# Nanobody variants against a Leifsonia XRE-family regulator

The target was a transcriptional regulator with an XRE-family helix-turn-helix domain, from Leifsonia.

Target sequence: MEVAMSLVARIDSPESLGRAIEQARLLRGLSQRELARMLGTDQKYVWELENGKSTVAIQRLLRASDLLGVTLLAELDEKGTDQ

Starting nanobody, numbered sequentially along the chain: QVQLQESGGGLVQAGGSLRLSCAASERTSSIRATGWFRQGPGKEREFAAAIDSSGVLMYYADSVKGRFTISRDNDKNTVYLQMNSLKPDDTAVYYCAATVKRLRRLTDFPYSVDYWGQGTQVTVSS

Here is the predicted structure of the unmutated complex.
Amino acid sequence: MEVAMSLVARIDSPESLGRAIEQARLLRGLSQRELARMLGTDQKYVWELENGKSTVAIQRLLRASDLLGVTLLAELDEKGTDQ
Amino acid sequence: QVQLQESGGGLVQAGGSLRLSCAASERTSSIRATGWFRQGPGKEREFAAAIDSSGVLMYYADSVKGRFTISRDNDKNTVYLQMNSLKPDDTAVYYCAATVKRLRRLTDFPYSVDYWGQGTQVTVSS
Repeated sequence: MEVAMSLVARIDSPESLGRAIEQARLLRGLSQRELARMLGTDQKYVWELENGKSTVAIQRLLRASDLLGVTLLAELDEKGTDQ
Repeated sequence: QVQLQESGGGLVQAGGSLRLSCAASERTSSIRATGWFRQGPGKEREFAAAIDSSGVLMYYADSVKGRFTISRDNDKNTVYLQMNSLKPDDTAVYYCAATVKRLRRLTDFPYSVDYWGQGTQVTVSS
């Protein structure tokens, strides 16, 4: 049976997106170094992402969502498989 | 000391909605997360929902997912539980709960409560 609970993040900024990624990583029991290896990057980059590093494209998407009244929600899967 | 006061409970027919409120009686800058538990007749108290102090992260028990929504106001002193599509099984005393402990994961909230409200009764009739 799947996880009986749901963790949800409201995404309205690069910072909240980063926090959602951090929580998803922690639900899967991954260190920042382990996630970095899976992404082909280093731990510093993962740290930066989780603290709100973003691109112009991401910033514009989030601003457009705000201006248009779009609420972005991320449901974080605790199942913990990357099969 | 943090004192939590629930309001909004009552009697509602199945399929109806209620909105619970939890107000902190003092400055809440030390609160790291707030949430709701419930205890139905003859049952143990169970976690229902939680929200972190920023309002970014929300955590729901599967039994209420999609029907209940936790939120907080702009000044972050009041937390709400919007309960839609209520069922007789939702009948319970609902308790507001808060922690001042730093939580690595919001999913640890049910095990880390520091303060409890006195509870508000929700009764869902069929």

All structures and binding outcomes here were predicted computationally, and none was measured in an assay.

## CDR2 and the target's N-terminal strand

Y59Q against the parent (the best design so far) was a tie in predicted binding. Binder Tyr59 lay against target Met5, Ser6 and Leu7, while glutamine reached only Met5. The ring's extra contacts therefore seemed dispensable, but with no gain, tyrosine stayed.

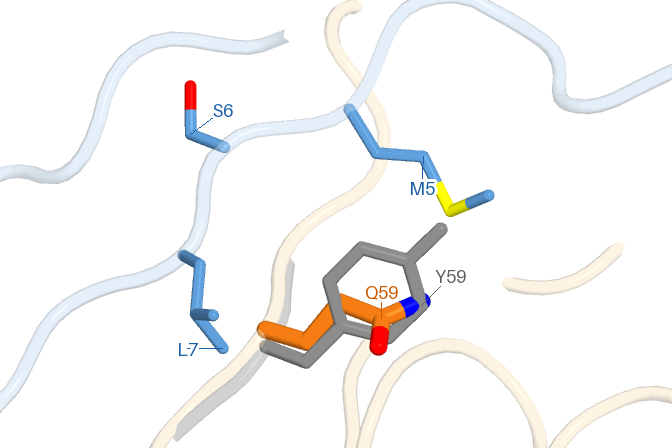
Y59Q beside target Met5, Ser6 and Leu7, with the old side chain gray, the new one orange and target residues blue. Only one of the repeated predictions is pictured each time, with dashes for its possible hydrogen bonds; the description keeps to bonds found in a majority of the models.

With L57K, binding would probably be severely compromised. Binder Leu57 rested between target Ala9 on the strand and Gln23 on a helix, and the lysine variant could not be placed reliably. A positive charge plausibly suited this snug site poorly, especially with target Arg19 nearby.

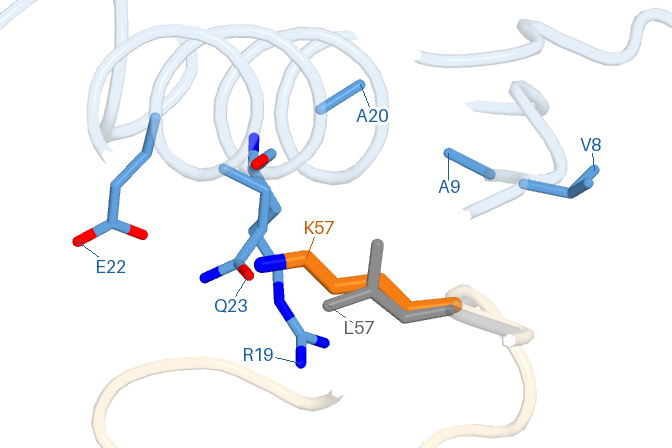
L57K laid onto the parent's pose, near target Ala9, Arg19 and Gln23.

## CDR3 beside the target's helix

The R105Y variant was predicted to engage the target less strongly than the parent did. Binder Arg105 leaned on target Leu26, and so did the tyrosine, so the contacts did not explain the decline.

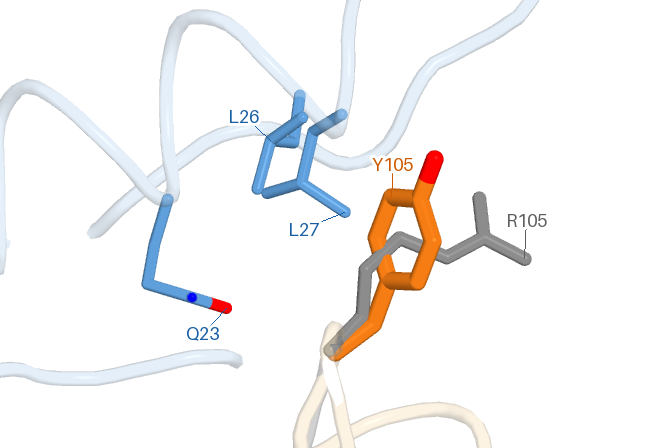
R105Y with target Gln23, Leu26 and Leu27.

## CDR2 across the strand and helix

The variant combining D52G and V56A looked like a far worse predicted binder than the parent. Binder Asp52 had formed a salt bridge with target Arg19, while binder Val56 touched target Ser16 and made a backbone hydrogen bond with Arg10. No dependable complex emerged. Glycine could not supply the salt bridge and alanine offered less surface, but their effects could not be separated.

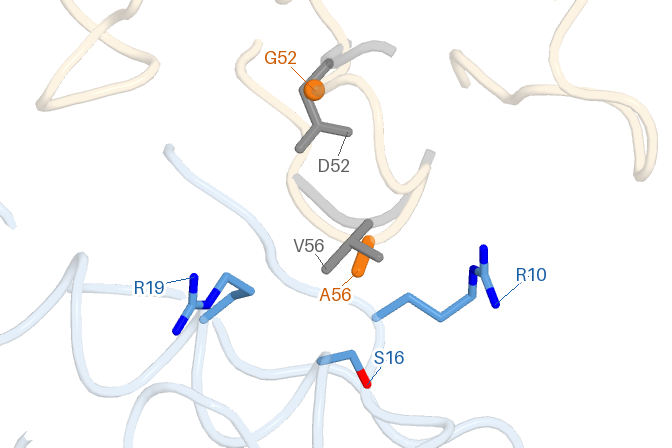
D52G and V56A near target Arg10, Ser16 and Arg19.

For L57R with Y59K, the predicted advantage went to the parent by a wide margin. Positive side chains replaced the binder leucine that met target Ala9 and Gln23 and the tyrosine that covered Met5 through Leu7, and the binding mode became uncertain. The earlier lysine result made position 57 the natural suspect, though Y59K was never tested alone.

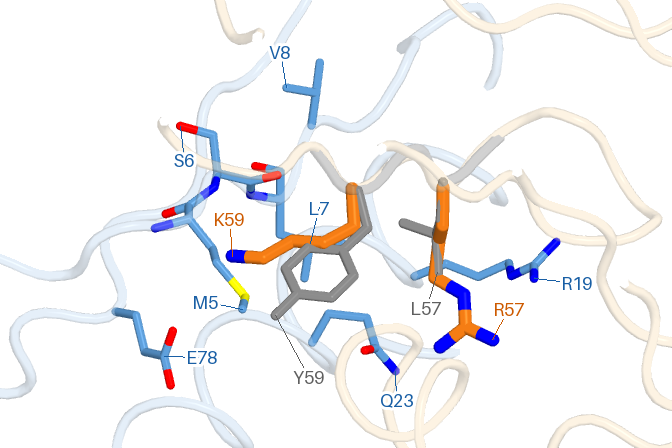
L57R and Y59K laid onto the parent's pose, near target Met5, Leu7, Arg19 and Gln23.

M58V would be expected to weaken binding sharply. Binder Met58 paired its backbone with target Val8 and spread its side chain over Val8, Ala9 and Arg10. With valine, the model found no convincing arrangement. Valine normally suits strands, so the likelier problem was that a short, branched side chain could not reproduce methionine's flexible reach.

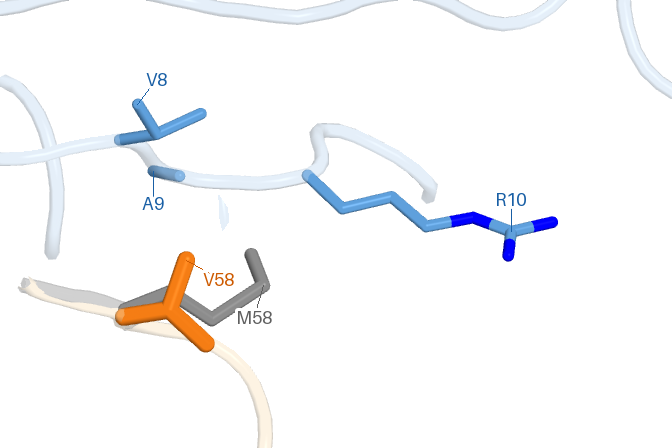
M58V against target Val8, Ala9 and Arg10.

In the prediction, the D52Y variant bound much less strongly than the parent. It exchanged the binder carboxylate that paired with target Arg19 for a bulky neutral ring, and its position on the target was unresolved. This single replacement suggested that the salt bridge mattered, although crowding could also have contributed.

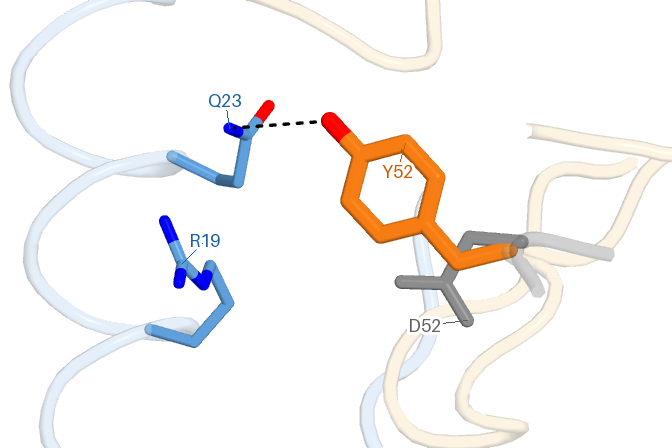
D52Y near target Arg19 and Gln23.

V56E looked like a worse binder than the parent in the model. Binder Glu56 kept valine's backbone bond to target Arg10 and its contact with Ser16, and added a salt bridge to Arg19. However, binder Asp52 lost its own bridge to that arginine, and the glutamate sat close to target Asp12. The new acid apparently traded one salt bridge for another while adding repulsion.

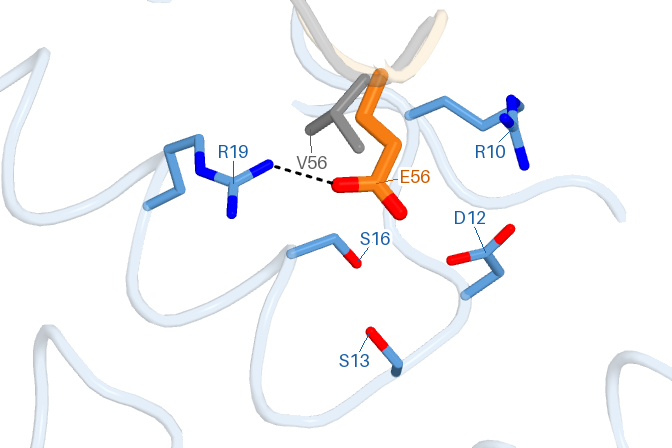
V56E among target Arg10, Asp12, Ser16 and Arg19.

D52Y with G55L left the parent far ahead in predicted binding. Binder Gly55 had only grazed target Arg10, and putting leucine there did not restore a credible complex in the absence of the Asp52 bridge to target Arg19. Since D52Y was already damaging alone, this said little about G55L.

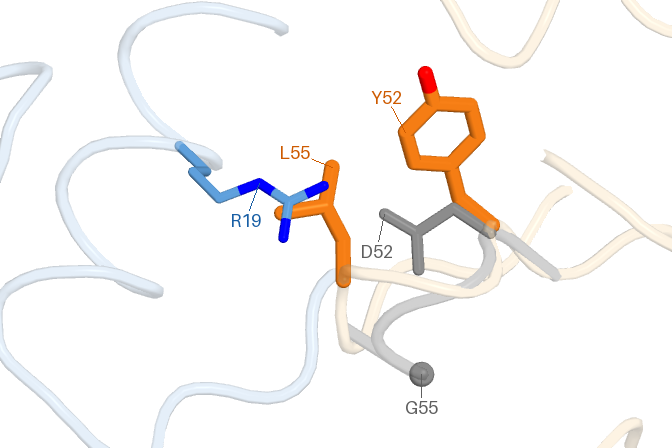
D52Y and G55L laid onto the parent's pose, near target Arg19.

Y59M would probably improve binding, and this variant became the parent. Binder Met59 touched only target Met5, giving up tyrosine's contacts with Ser6 and Leu7. Glutamine had done the same and merely tied, so the contact pattern alone did not account for the gain. A flexible, nonpolar side chain may simply have been a better neighbor for the target's methionine.

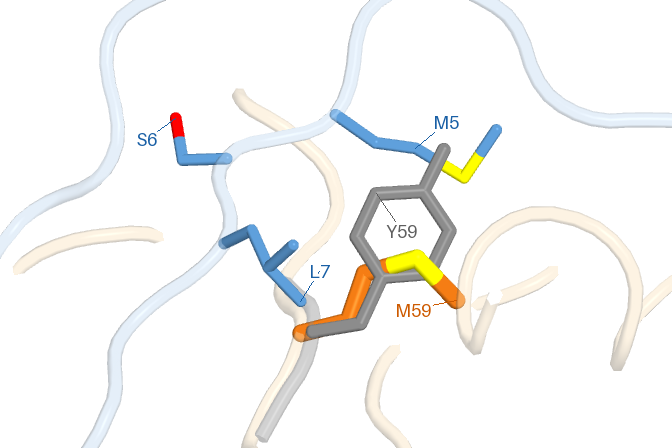
Y59M beside target Met5, Ser6 and Leu7.

## CDR3 around target Met5

The variant carrying T107P and P110I was modelled as engaging the target more strongly than the parent did, and both replacements were carried forward. Binder Thr107 had only brushed target Met5 and Leu27, and binder Pro110 had scarcely reached Met5. Both Pro107 and Ile110 settled against Met5, while binder Phe47 lost contact with it.

Elsewhere, binder Ser54 gained a hydrogen bond to target Arg19, binder Met59 reached target Leu7, and binder Leu106 gained a backbone hydrogen bond to target Gln23. Closer nonpolar packing and a reseated loop were plausible explanations, but neither replacement could be credited individually.

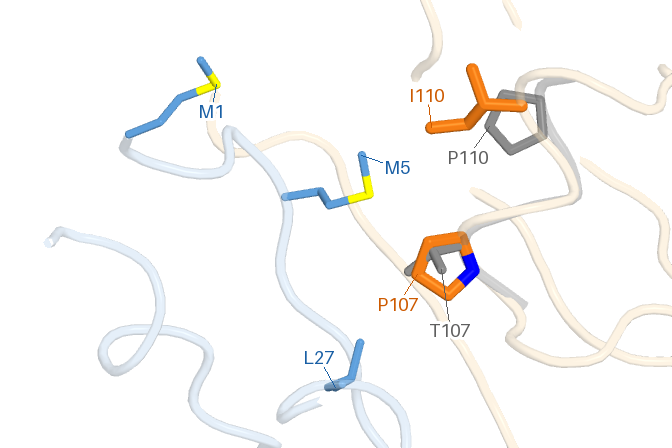
T107P and P110I with target Met1, Met5 and Leu27.

## CDR2 side chains at positions 56 to 59

M58I with M59H looked like a much poorer predicted binder than the parent. The two binder methionines had covered target Val8, Ala9 and Arg10 at position 58, and Met5 and Leu7 at position 59. Without them, no trustworthy pose was found. Isoleucine branches near the backbone as valine does, which echoed M58V, but the more polar histidine may have shared responsibility.

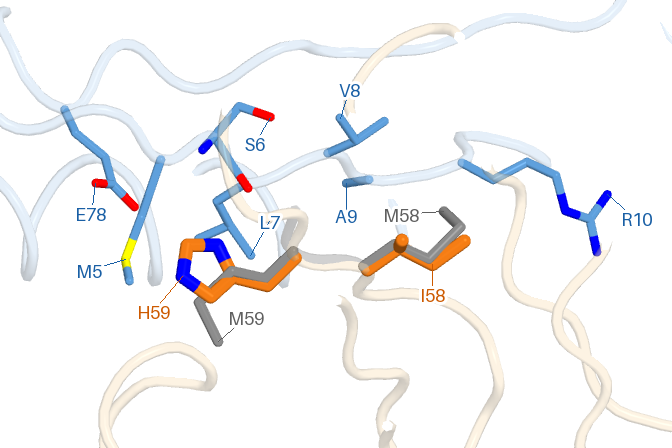
M58I and M59H along the target strand from Met5 to Arg10.

For L57F, the predicted advantage lay with the parent. Binder Phe57 kept leucine's contacts with target Ala9 and Gln23 and also reached Leu7, Arg19 and Ala20. Meanwhile, binder Met59 lost target Leu7, and binder Leu106 lost its hydrogen bond to target Gln23. Binder Arg104 moved away from the like charge of target Arg25, but any relief was evidently insufficient. The ring probably gained its contacts by displacing its neighbors.

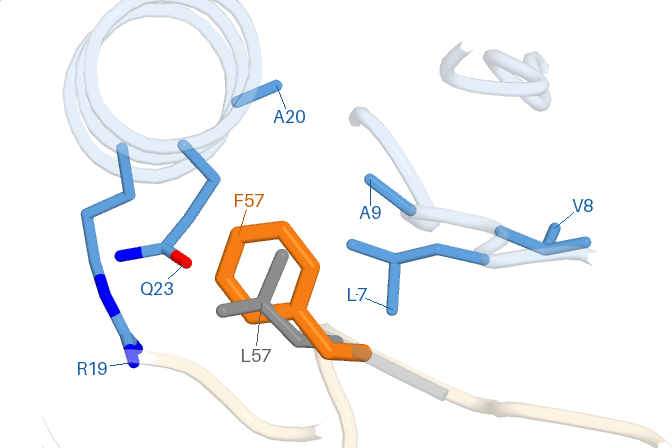
L57F among target Leu7, Ala9, Arg19, Ala20 and Gln23.

V56K would probably leave binding about unchanged, so valine stayed. Binder Lys56 preserved the backbone bond to target Arg10 and swapped the Ser16 contact for a salt bridge with Asp12. Binder Pro107 gained contact with target Leu7 as binder Leu106 lost it, and the hydrogen bond from binder Ser54 to target Arg19 disappeared. Lysine seemed to fit the local charges better than glutamate had, but gains and losses apparently cancelled.

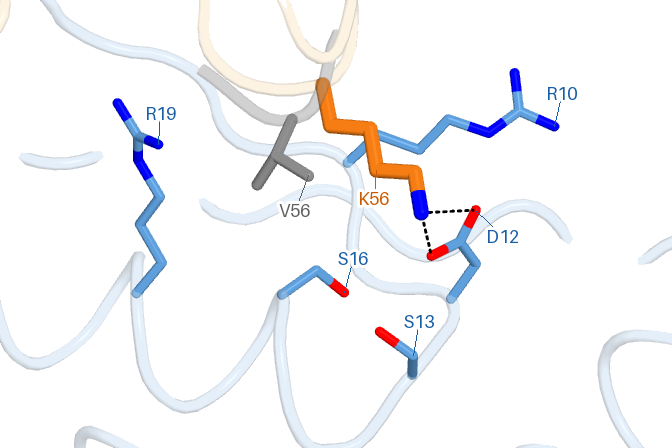
V56K among target Arg10, Asp12, Ser16 and Arg19.

The L57Y variant was predicted to bind far less strongly than the parent. Where binder leucine had fitted against target Ala9 and Gln23, tyrosine yielded no well-defined complex. It likely combined phenylalanine's excess bulk with a hydroxyl that was hard to accommodate.

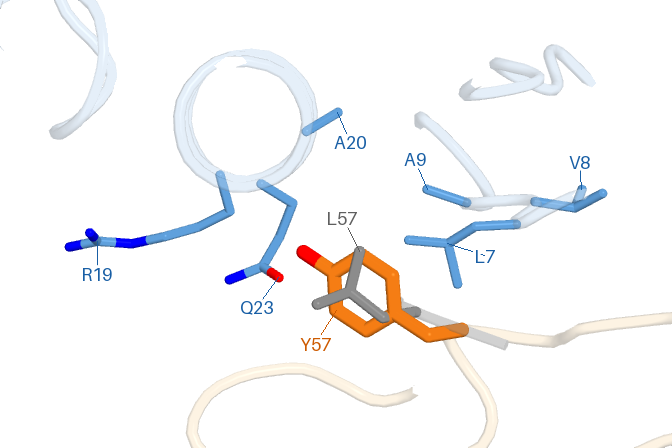
L57Y near target Leu7, Ala9, Arg19 and Gln23.

## CDR3 against target Leu7

L106M looked like a better predicted binder than the parent and was kept. Like leucine, binder Met106 touched target Leu7 and made a backbone hydrogen bond to Gln23, while binder Met59 lost its Leu7 contact. No new contact explained the gain, though the unbranched side chain may have fitted more comfortably.

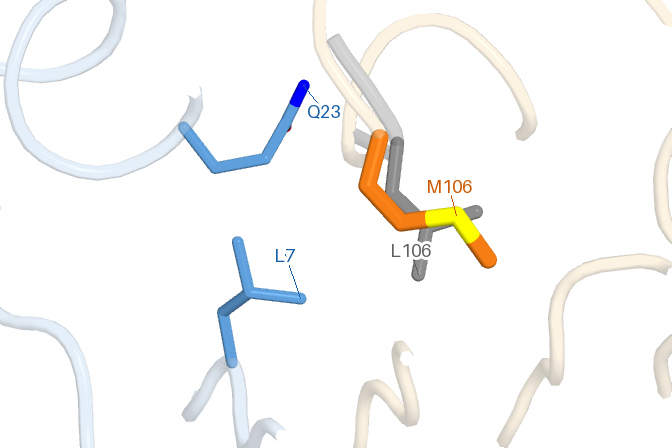
L106M with target Leu7 and Gln23.

## What this target wants from a binder

The best design carried Y59M, L106M, T107P and P110I. It had a confidently modelled interface and was predicted to bind far better than the starting nanobody.

Final sequence: QVQLQESGGGLVQAGGSLRLSCAASERTSSIRATGWFRQGPGKEREFAAAIDSSGVLMMYADSVKGRFTISRDNDKNTVYLQMNSLKPDDTAVYYCAATVKRLRRMPDFIYSVDYWGQGTQVTVSS

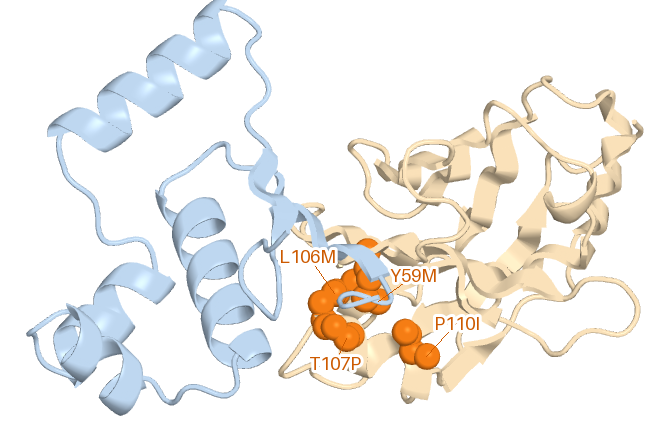
The whole final complex, with the target pale blue, the binder pale orange and the side chains that differ from the start as orange spheres.

The predictions favored an interface built on backbone pairing along the target's N-terminal strand: binder Val56 with target Arg10, Met58 with Val8, Tyr60 with Ser6, and Asp62 with Ala4. Binder Lys65 added a hydrogen bond to target Ser6 and a salt bridge to Glu75. The framework positions 60, 62 and 65 were never varied, so their side-chain preferences remained unknown.

In the binder's CDR2, the predictions favored an acid at 52 facing target Arg19, a medium-sized aliphatic leucine at 57, and flexible methionines at 58 and 59. Position 56 accepted valine or lysine. In CDR3, they favored Met106 against target Leu7 and the Pro107 and Ile110 pair around target Met5, with binder Arg104 and Arg105 resting on target Leu26.

They argued against giving up binder Asp52, adding a competing acid at 56, placing a positive or aromatic side chain at 57, using a short branched residue at 58, or putting tyrosine at 105. Nonpolar side chains that fitted around the existing strand pairing generally fared better than added bulk or charge.